# Notebook: a three-helix minibinder against ClpS

The target is the ATP-dependent Clp protease adapter protein ClpS, from Planctomycetota. ClpS proteins deliver substrates bearing certain N-terminal residues to the Clp protease.

Target sequence: MNDTATRPQTRPKDKPKTDEPKMWRVVLLDDDHHTYEYVMRMMQKLFRHPLERAFKIAQTVDSQGRAVCLVTHKEHAELKRDQIHAFGPDPLMAGCKGAMSAVIEPVWGDDDDDDEPGGGGADN

The starting design is a 68-residue minibinder, a short N-terminal loop followed by three helices.

Starting binder sequence: LRPLLDGEQLRAFARIGERLERASPRIRRRGERIFERYLDDLARVDSPAAMRREFRRFARLMERALAQ

Backbone model:
Amino acid sequence: MNDTATRPQTRPKDKPKTDEPKMWRVVLLDDDHHTYEYVMRMMQKLFRHPLERAFKIAQTVDSQGRAVCLVTHKEHAELKRDQIHAFGPDPLMAGCKGAMSAVIEPVWGDDDDDDEPGGGGADN
Amino acid sequence: LRPLLDGEQLRAFARIGERLERASPRIRRRGERIFERYLDDLARVDSPAAMRREFRRFARLMERALAQ
């Protein structure tokens, strides 16, 4: 590789401008100050997730400490993270002072799947 | 998270979600509106007893919608 940082290739289909990934995860982080209901309401209001998905996200945050809310392009992920940070306290939790925390994470490696002989067919 | 849902409520959500996933689009839309209303109502309650009452109402309304 001439530039190691630029070589995870999306050969023909995608061309990241530099080494920045195309997709980002919005990740909700657990805390002890918010309820399942708060998370489900946030998932419905901010992401329009249906009941089944909103509940699964709450379960995952609770059991694993974090959950992916959405995978999208960077600017949209940043907006959603900021919306989570601004969602306000949980009215069901006395003394709750503010919103939950979220981060965004790059999705690396999407580019390489396009070039493999079994790229989309890694299913084999 | 602080789980205000007990085991019965968690099982009820799981069952409702599975049934809505299999329901017709019309029933799914109705169920999602019932869910949205429930969450909006919960944002206005401030006691565990009121929350449990809202959950029981939600579950009953959802069962009626899914029975169609």

Every structure and effect below is computed by a model, not measured, and whether any of these designs really binds is unknown.

In the starting pose, binder L1 sits among target residues H34, Y36, V39, A58, V61, D62 and M100, while its backbone hydrogen-bonds to D30 and D31. Binder R2 lies against D32 and M93. On helix 1, L10 and F13 face a greasy patch that includes target Y36, M40, L51 and F55. Helix 2 brings F35 to M40, L51 and A54, and its acids E36 and D40 pair with the basic residues R41 and K45. On helix 3, F58 rests on L51. This design is the first reference.

## 1. Mutant A14V/I16L/L39F

Three hydrophobic residues change to other hydrophobic ones. On helix 1, A14 lightly touches target F55 and I16 lightly touches L51. On helix 2, L39 packs against M40 and R41.

The mutant is predicted to be strongly damaging, and the reference stays. V14 now reaches E52 as well as F55, L16 has no steady contact, and F39 trades M40 for E37 while keeping R41. Elsewhere, binder E32 loses its contacts with P50 and L51. The added bulk at 14 and 39 may push the helices out of place, but the three mutations cannot be separated.

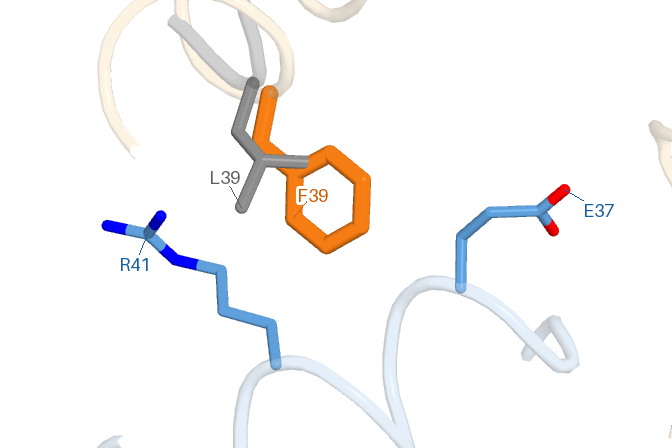
L39F, with the old binder laid onto the new pose, near target E37 and R41; the old side chain is gray, the new one orange and the target's residues blue. In every panel, a dashed line is a polar contact in that particular model; some don't hold up in repeat predictions, and the text doesn't count them.

## 2. Mutant R2E/Y38A/D40E/F58M

In the loop, R2 packs on target D32 and M93 and pairs with H34 through its backbone. On helix 2, Y38 grazes E37 and D40 forms salt bridges with R41 and K45. On helix 3, F58 covers L51.

This combination is computed to be highly unfavorable, so nothing is carried forward. E2 keeps its backbone pairing and M93 but leaves D32. A38 touches nothing steadily, E40 only brushes K45, and M58 comes off L51. One plausible contributor is charge: an acid at position 2 sits near the target's acidic stretch D30, D31 and D32. The other mutations may matter just as much.

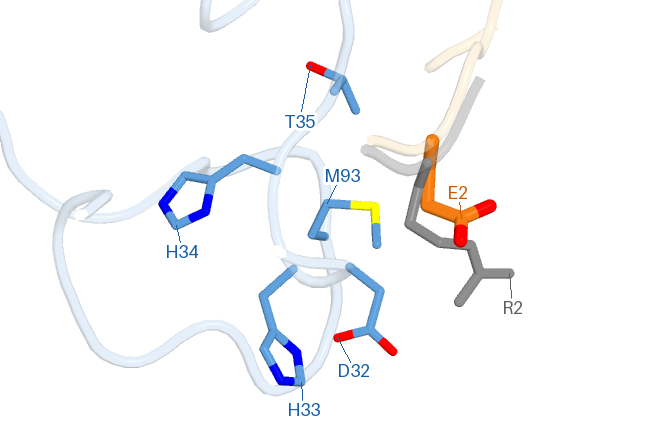
R2E beside target D32, H33, H34, T35 and M93.

## 3. Mutant A14G

A single mutation removes the methyl group of A14, the helix 1 residue that lightly touches target F55.

The mutant is predicted to bind more tightly, and A14G enters the reference. Yet G14 touches F55 just as lightly as before, so the contacts do not explain the gain. It may be that a smaller residue relieves crowding here, which would also fit the poor showing of the group containing A14V.

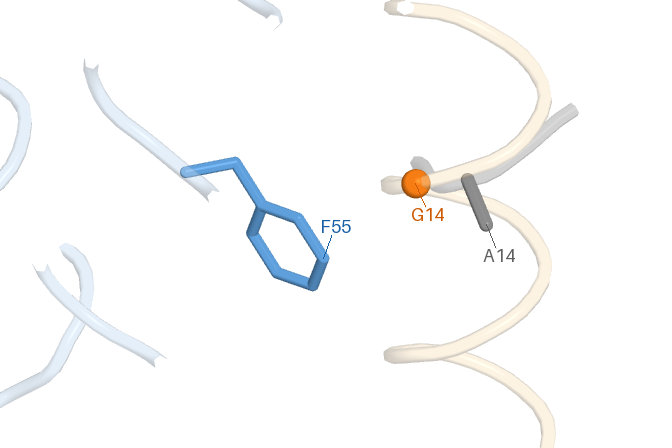
A14G near target F55.

## 4. Mutant D40A

D40, on helix 2, forms salt bridges with target R41 and K45. Alanine removes the charge.

The mutation is predicted to be tolerated, with no real change, and the reference keeps D40. A40 has no steady contact. Binder L39 leaves M40 and F13 leaves L51, but Y38 now hydrogen-bonds to E37 and L42 reaches L92. These new contacts may offset the lost charge pairing.

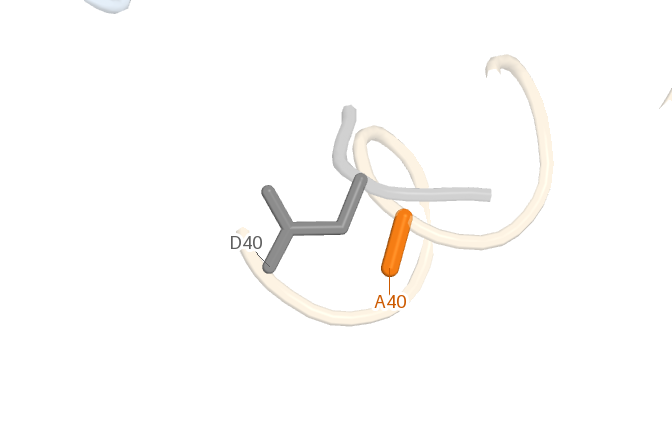
D40A, with the old binder laid onto the new pose; no target residue is close enough to be drawn.

## 5. Mutant E32L

E32, on helix 2, packs on target P50 and L51, and its side chain hydrogen-bonds to the backbone of L51. Leucine is similar in size but has no polar group.

The effect is computed to be strongly unfavorable, and E32 stays. L32 packs on Q44 instead, losing P50, L51 and the hydrogen bond. Binder F58 also comes off L51, and D40 loses its salt bridge with K45. The likeliest reason is that leucine cannot replace the hydrogen bond glutamate makes.

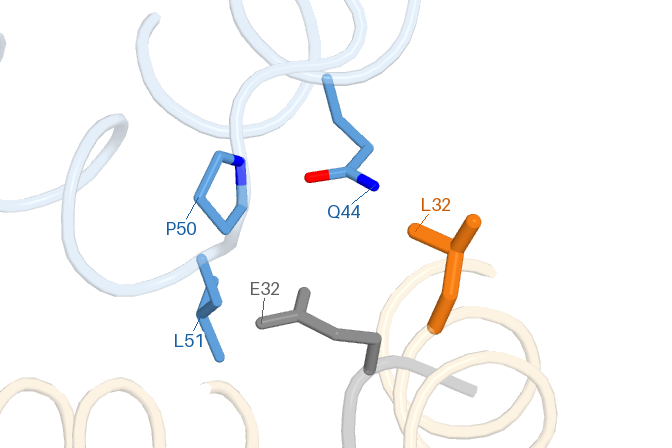
E32L near target Q44, P50 and L51.

## 6. Mutant L4A

L4, in the N-terminal loop, packs on target T35 and L92. Alanine cuts most of that side chain away.

The mutant comes out level with the reference: the loss is predicted to be tolerated, and L4 is kept. A4 has no steady contact with the target, and R2 no longer hydrogen-bonds to the backbone of D32. Leucine's packing at this spot probably contributes little.

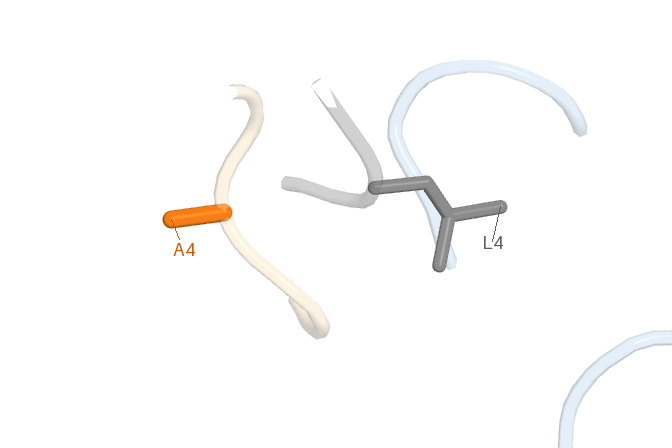
L4A, with the old binder laid onto the new pose; no target residue is close enough to be drawn.

## 7. Mutant L5Y

The neighboring loop residue, L5, only grazes target E37. Tyrosine is larger and adds a hydroxyl group.

The mutation is predicted to be damaging, and the reference is unchanged. Y5 grazes E37 much as leucine did, so the local contact says little. Further away, L39 leaves M40, F58 leaves L51 and D40 loses K45, although Y38 gains a hydrogen bond to E37. The bulky ring may be shifting the binder slightly.

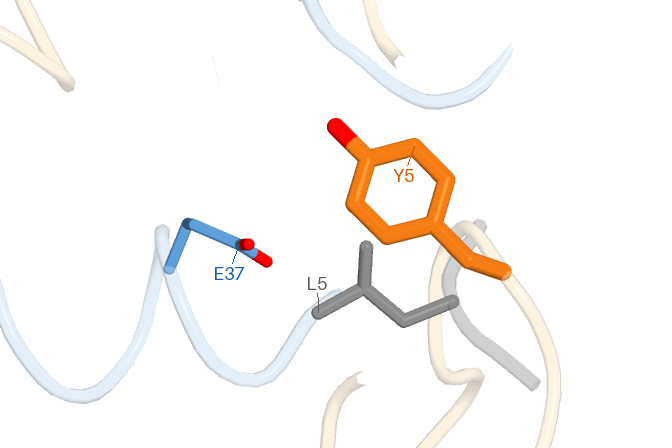
L5Y, with the old binder laid onto the new pose, near target E37.

## 8. Mutant L4H

Position 4 is tested again, with L4 still packed on target T35 and L92. Histidine brings a polar ring.

It is predicted to bind more weakly than the reference, which keeps L4. H4 only skims T35, E37 and L92, while E32 loses P50, L39 loses M40 and D40 loses K45. Since alanine is tolerated here, the missing leucine contacts alone seem a poor explanation; the polar ring itself may suit the site badly.

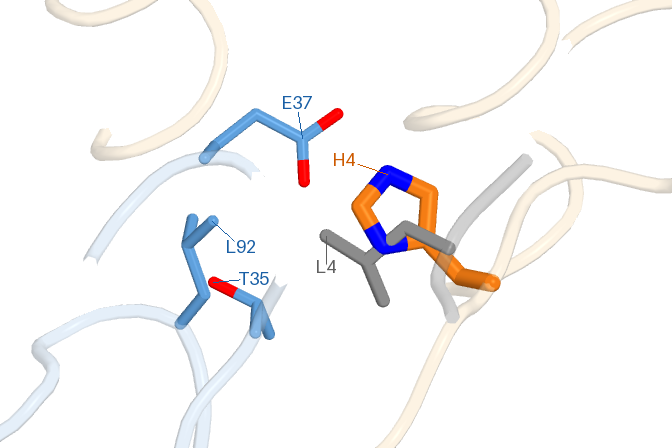
L4H near target T35, E37 and L92.

## 9. Mutant E32I/F35M/E36Y/A43M

Four helix 2 residues change together. E32 holds target P50 and L51, F35 packs on M40 and L51, E36 packs on Q44 and forms a salt bridge with K45, and A43 lightly touches R41 and P91.

The combination is computed to be strongly unfavorable, and all four original residues remain. The model finds no placement it can trust, so no new contacts can be read. Losing two acids and an aromatic ring at once may remove too much of what anchors this helix, though no single mutation can be blamed.

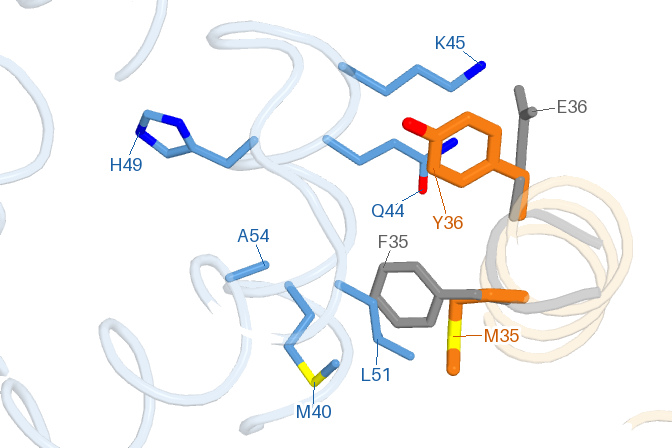
F35M and E36Y near target M40, Q44, K45, H49, L51 and A54.

## 10. Mutant L4P/A49E/M51V

The loop residue L4 packs on target T35 and L92. On helix 3, A49 has no steady contact and M51 lightly touches L92.

Together these mutations are predicted to be advantageous, and all three join the reference. P4 and E49 have no steady contact, and V51 touches L92 as lightly as methionine did. Binder R2 now forms a salt bridge with D32, and I16 packs on L51, while F13 leaves L51. Proline may help by stiffening the loop, but the trial does not isolate it.

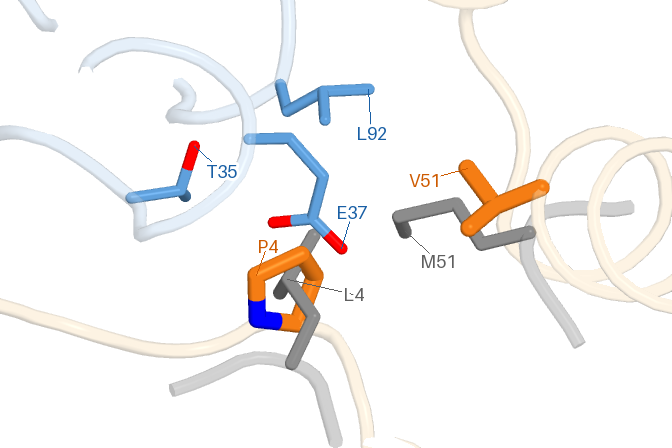
L4P and M51V near target T35, E37 and L92.

## 11. Mutant D40K

D40 returns, with its salt bridges to target R41 and K45. Lysine reverses the charge.

The reversal is predicted to be strongly damaging, so D40 stays. K40 has no steady contact. Binder I16 and L20 leave L51, and E36 loses a salt bridge with R48. Repulsion between lysine and the target's basic residues is the natural explanation, and it agrees with the neutral result for alanine, which removes the attraction without adding a clash of charges.

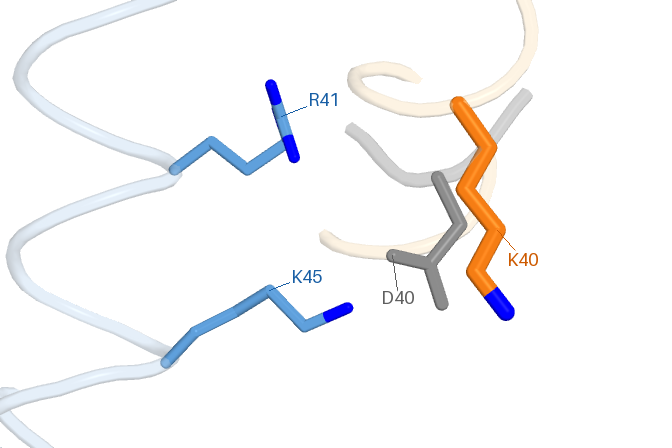
D40K near target R41 and K45.

## 12. Mutant L1F/L42Y/M62Q

L1 packs on target H34, Y36, V39, A58, V61 and D62, and its backbone hydrogen-bonds to D30, D31 and D62. On helix 2, L42 packs on E37. On helix 3, M62 lightly touches L51.

The mutant is computed to be unfavorable, and none of its changes is kept. F1 merely grazes D62, with its backbone bonds gone. Y42 does gain hydrogen bonds to T35 and D90 and packs on E37 and L92, while Q62 touches L51 as lightly as before. The larger phenylalanine probably fits leucine's site poorly, though the grouping leaves some doubt.

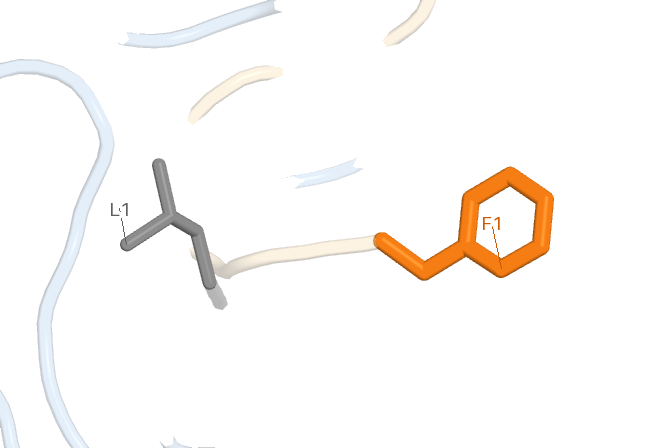
L1F, with the old binder laid onto the new pose; no target residue is close enough to be drawn.

## 13. Mutant L10M/E21A/L42V/R44Q

On helix 1, L10 lightly touches target F55, and E21 sits close to E52, which has the same charge. On helix 2, L42 packs on E37 and R44 has no steady contact.

The group is predicted to bind more tightly, and all four mutations are carried forward. M10 packs on Y36 and F55, A21 packs on E52, V42 still covers E37, and Q44 remains without steady contact. Binder F13 also packs on L51 again. Removing the like charge opposite E52 may help, but the gain belongs to the group.

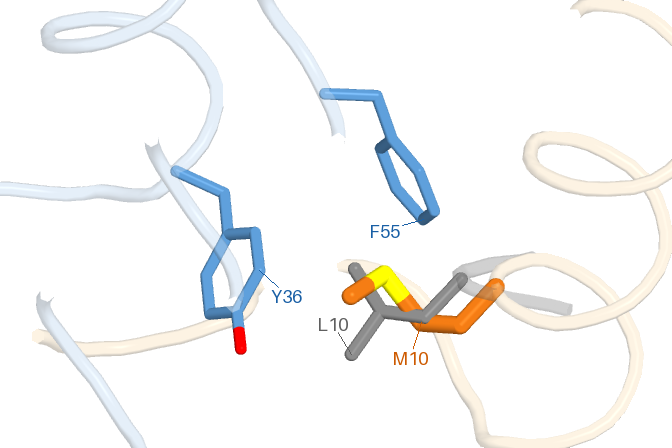
L10M near target Y36 and F55.

## 14. Mutant L5H/E32M/F35W/L39Y

L5 grazes target E37, and E32 keeps its contacts with P50 and L51. F35 packs on M40, Q44, L51 and A54, and L39 packs on M40, R41 and Q44.

The outcome is predicted to be strongly damaging, and the reference stands. H5 and W35 gain hydrogen bonds, to E37 and Q44 respectively. But M32 shifts to Q44, W35 leaves A54, and Y39 gives up M40 and Q44 for E37. Binder E36 also loses its salt bridge with K45. As with leucine, methionine cannot replace glutamate's hydrogen bond to L51, which may be part of the cost.

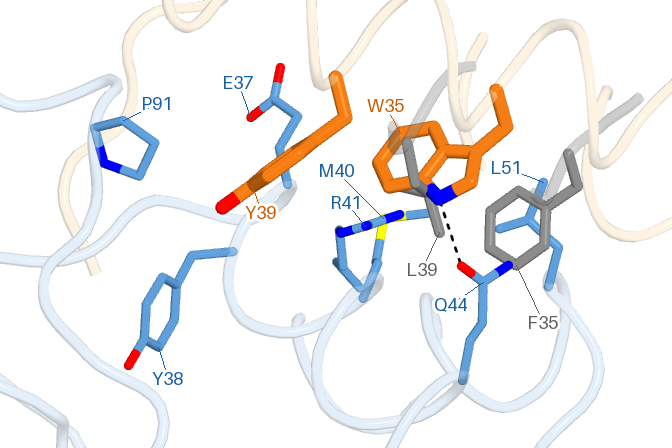
F35W and L39Y near target E37, Y38, M40, R41, Q44, L51 and P91.

## 15. Mutant E18R

E18, on helix 1, lightly touches target E52. Arginine replaces a like charge with an opposite one.

The swap is predicted to be tolerated, without a meaningful change, so E18 remains. R18 touches E52 no more firmly than glutamate did, and F35 loses its contact with Q44. The touch is probably too slight for the new charge to count for much.

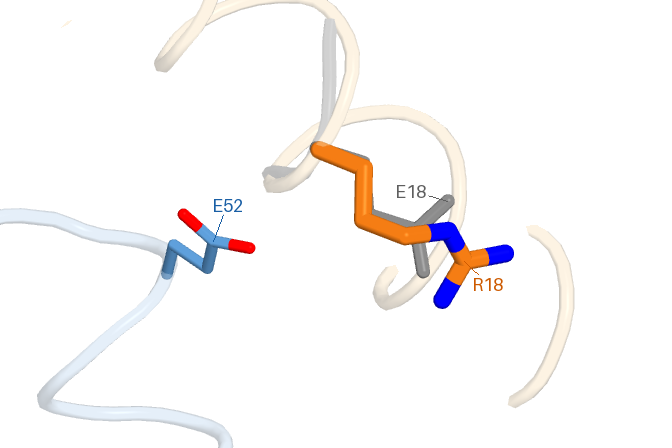
E18R near target E52.

## 16. Mutant L1F/E18D/E32N/F35A

L1 holds its hydrophobic site and backbone bonds, E18 lightly touches target E52, E32 grips P50 and L51, and F35 packs on M40, Q44, L51 and A54.

The mutant is predicted to bind more weakly, and the reference is retained. F1 packs on D30, Y36 and D62 but loses the backbone bonds. D18 sits close to the like-charged E52. N32 keeps P50 and the hydrogen bond to L51's backbone, while A35 keeps only L51. Alanine is probably too small to fill phenylalanine's place, though L1F may cost as much.

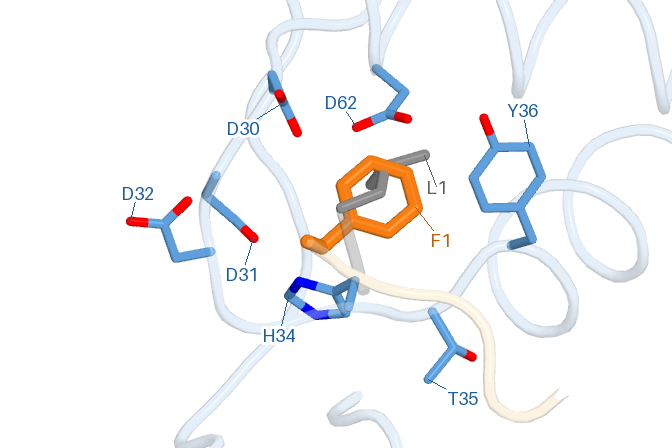
L1F near target D30, D31, D32, H34, T35, Y36 and D62.

## The best design

The overall best is the reference left standing after mutant 13: the starting design with A14G, L4P, A49E, M51V, L10M, E21A, L42V and R44Q. It is predicted to bind much more tightly than the starting design.

Final binder sequence: LRPPLDGEQMRAFGRIGERLARASPRIRRRGERIFERYLDDVAQVDSPEAVRREFRRFARLMERALAQ

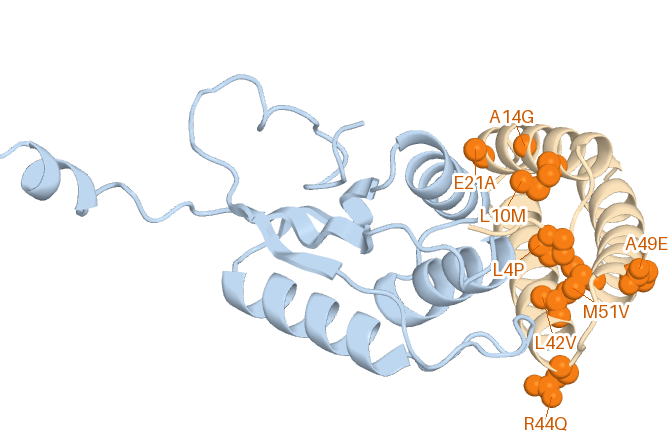
The whole final complex, with the target pale blue, the binder pale orange and the side chains that differ from the start shown as orange spheres.

## What this target wants from a binder

The predictions favor leucine at binder position 1, set among target H34, Y36, V39, A58, V61 and D62, with its backbone bonded to D30, D31 and D62. Phenylalanine loses those bonds both times, though always in company. Arginine is the safer choice at position 2, beside the target's acids.

Helix 2 carries much of the rest. Position 32 favors glutamate, which packs on P50 and L51 and hydrogen-bonds to the backbone of L51; leucine alone is strongly damaging. Asparagine keeps that bond, but was tested only within a losing group. Position 35 appears to want phenylalanine and position 39 leucine, although their replacements were never tested singly. Near target R41 and K45, an acid at 36 looks useful, and position 40 accepts aspartate or alanine but not lysine.

On helix 1, the predictions favor a very small residue at 14 and hydrophobic side chains at 10 and 13, facing F55 and its neighbors. Alanine at 21 belongs to a favorable group, while position 18 seems indifferent to charge reversal.

In the loop, leucine at 4 is dispensable: alanine is tolerated, proline belongs to a favorable group, and histidine is best avoided, as is tyrosine at 5. Overall, the predictions advise against positive charge facing R41 and K45, a greasy replacement for E32, and extra bulk where the binder sits close.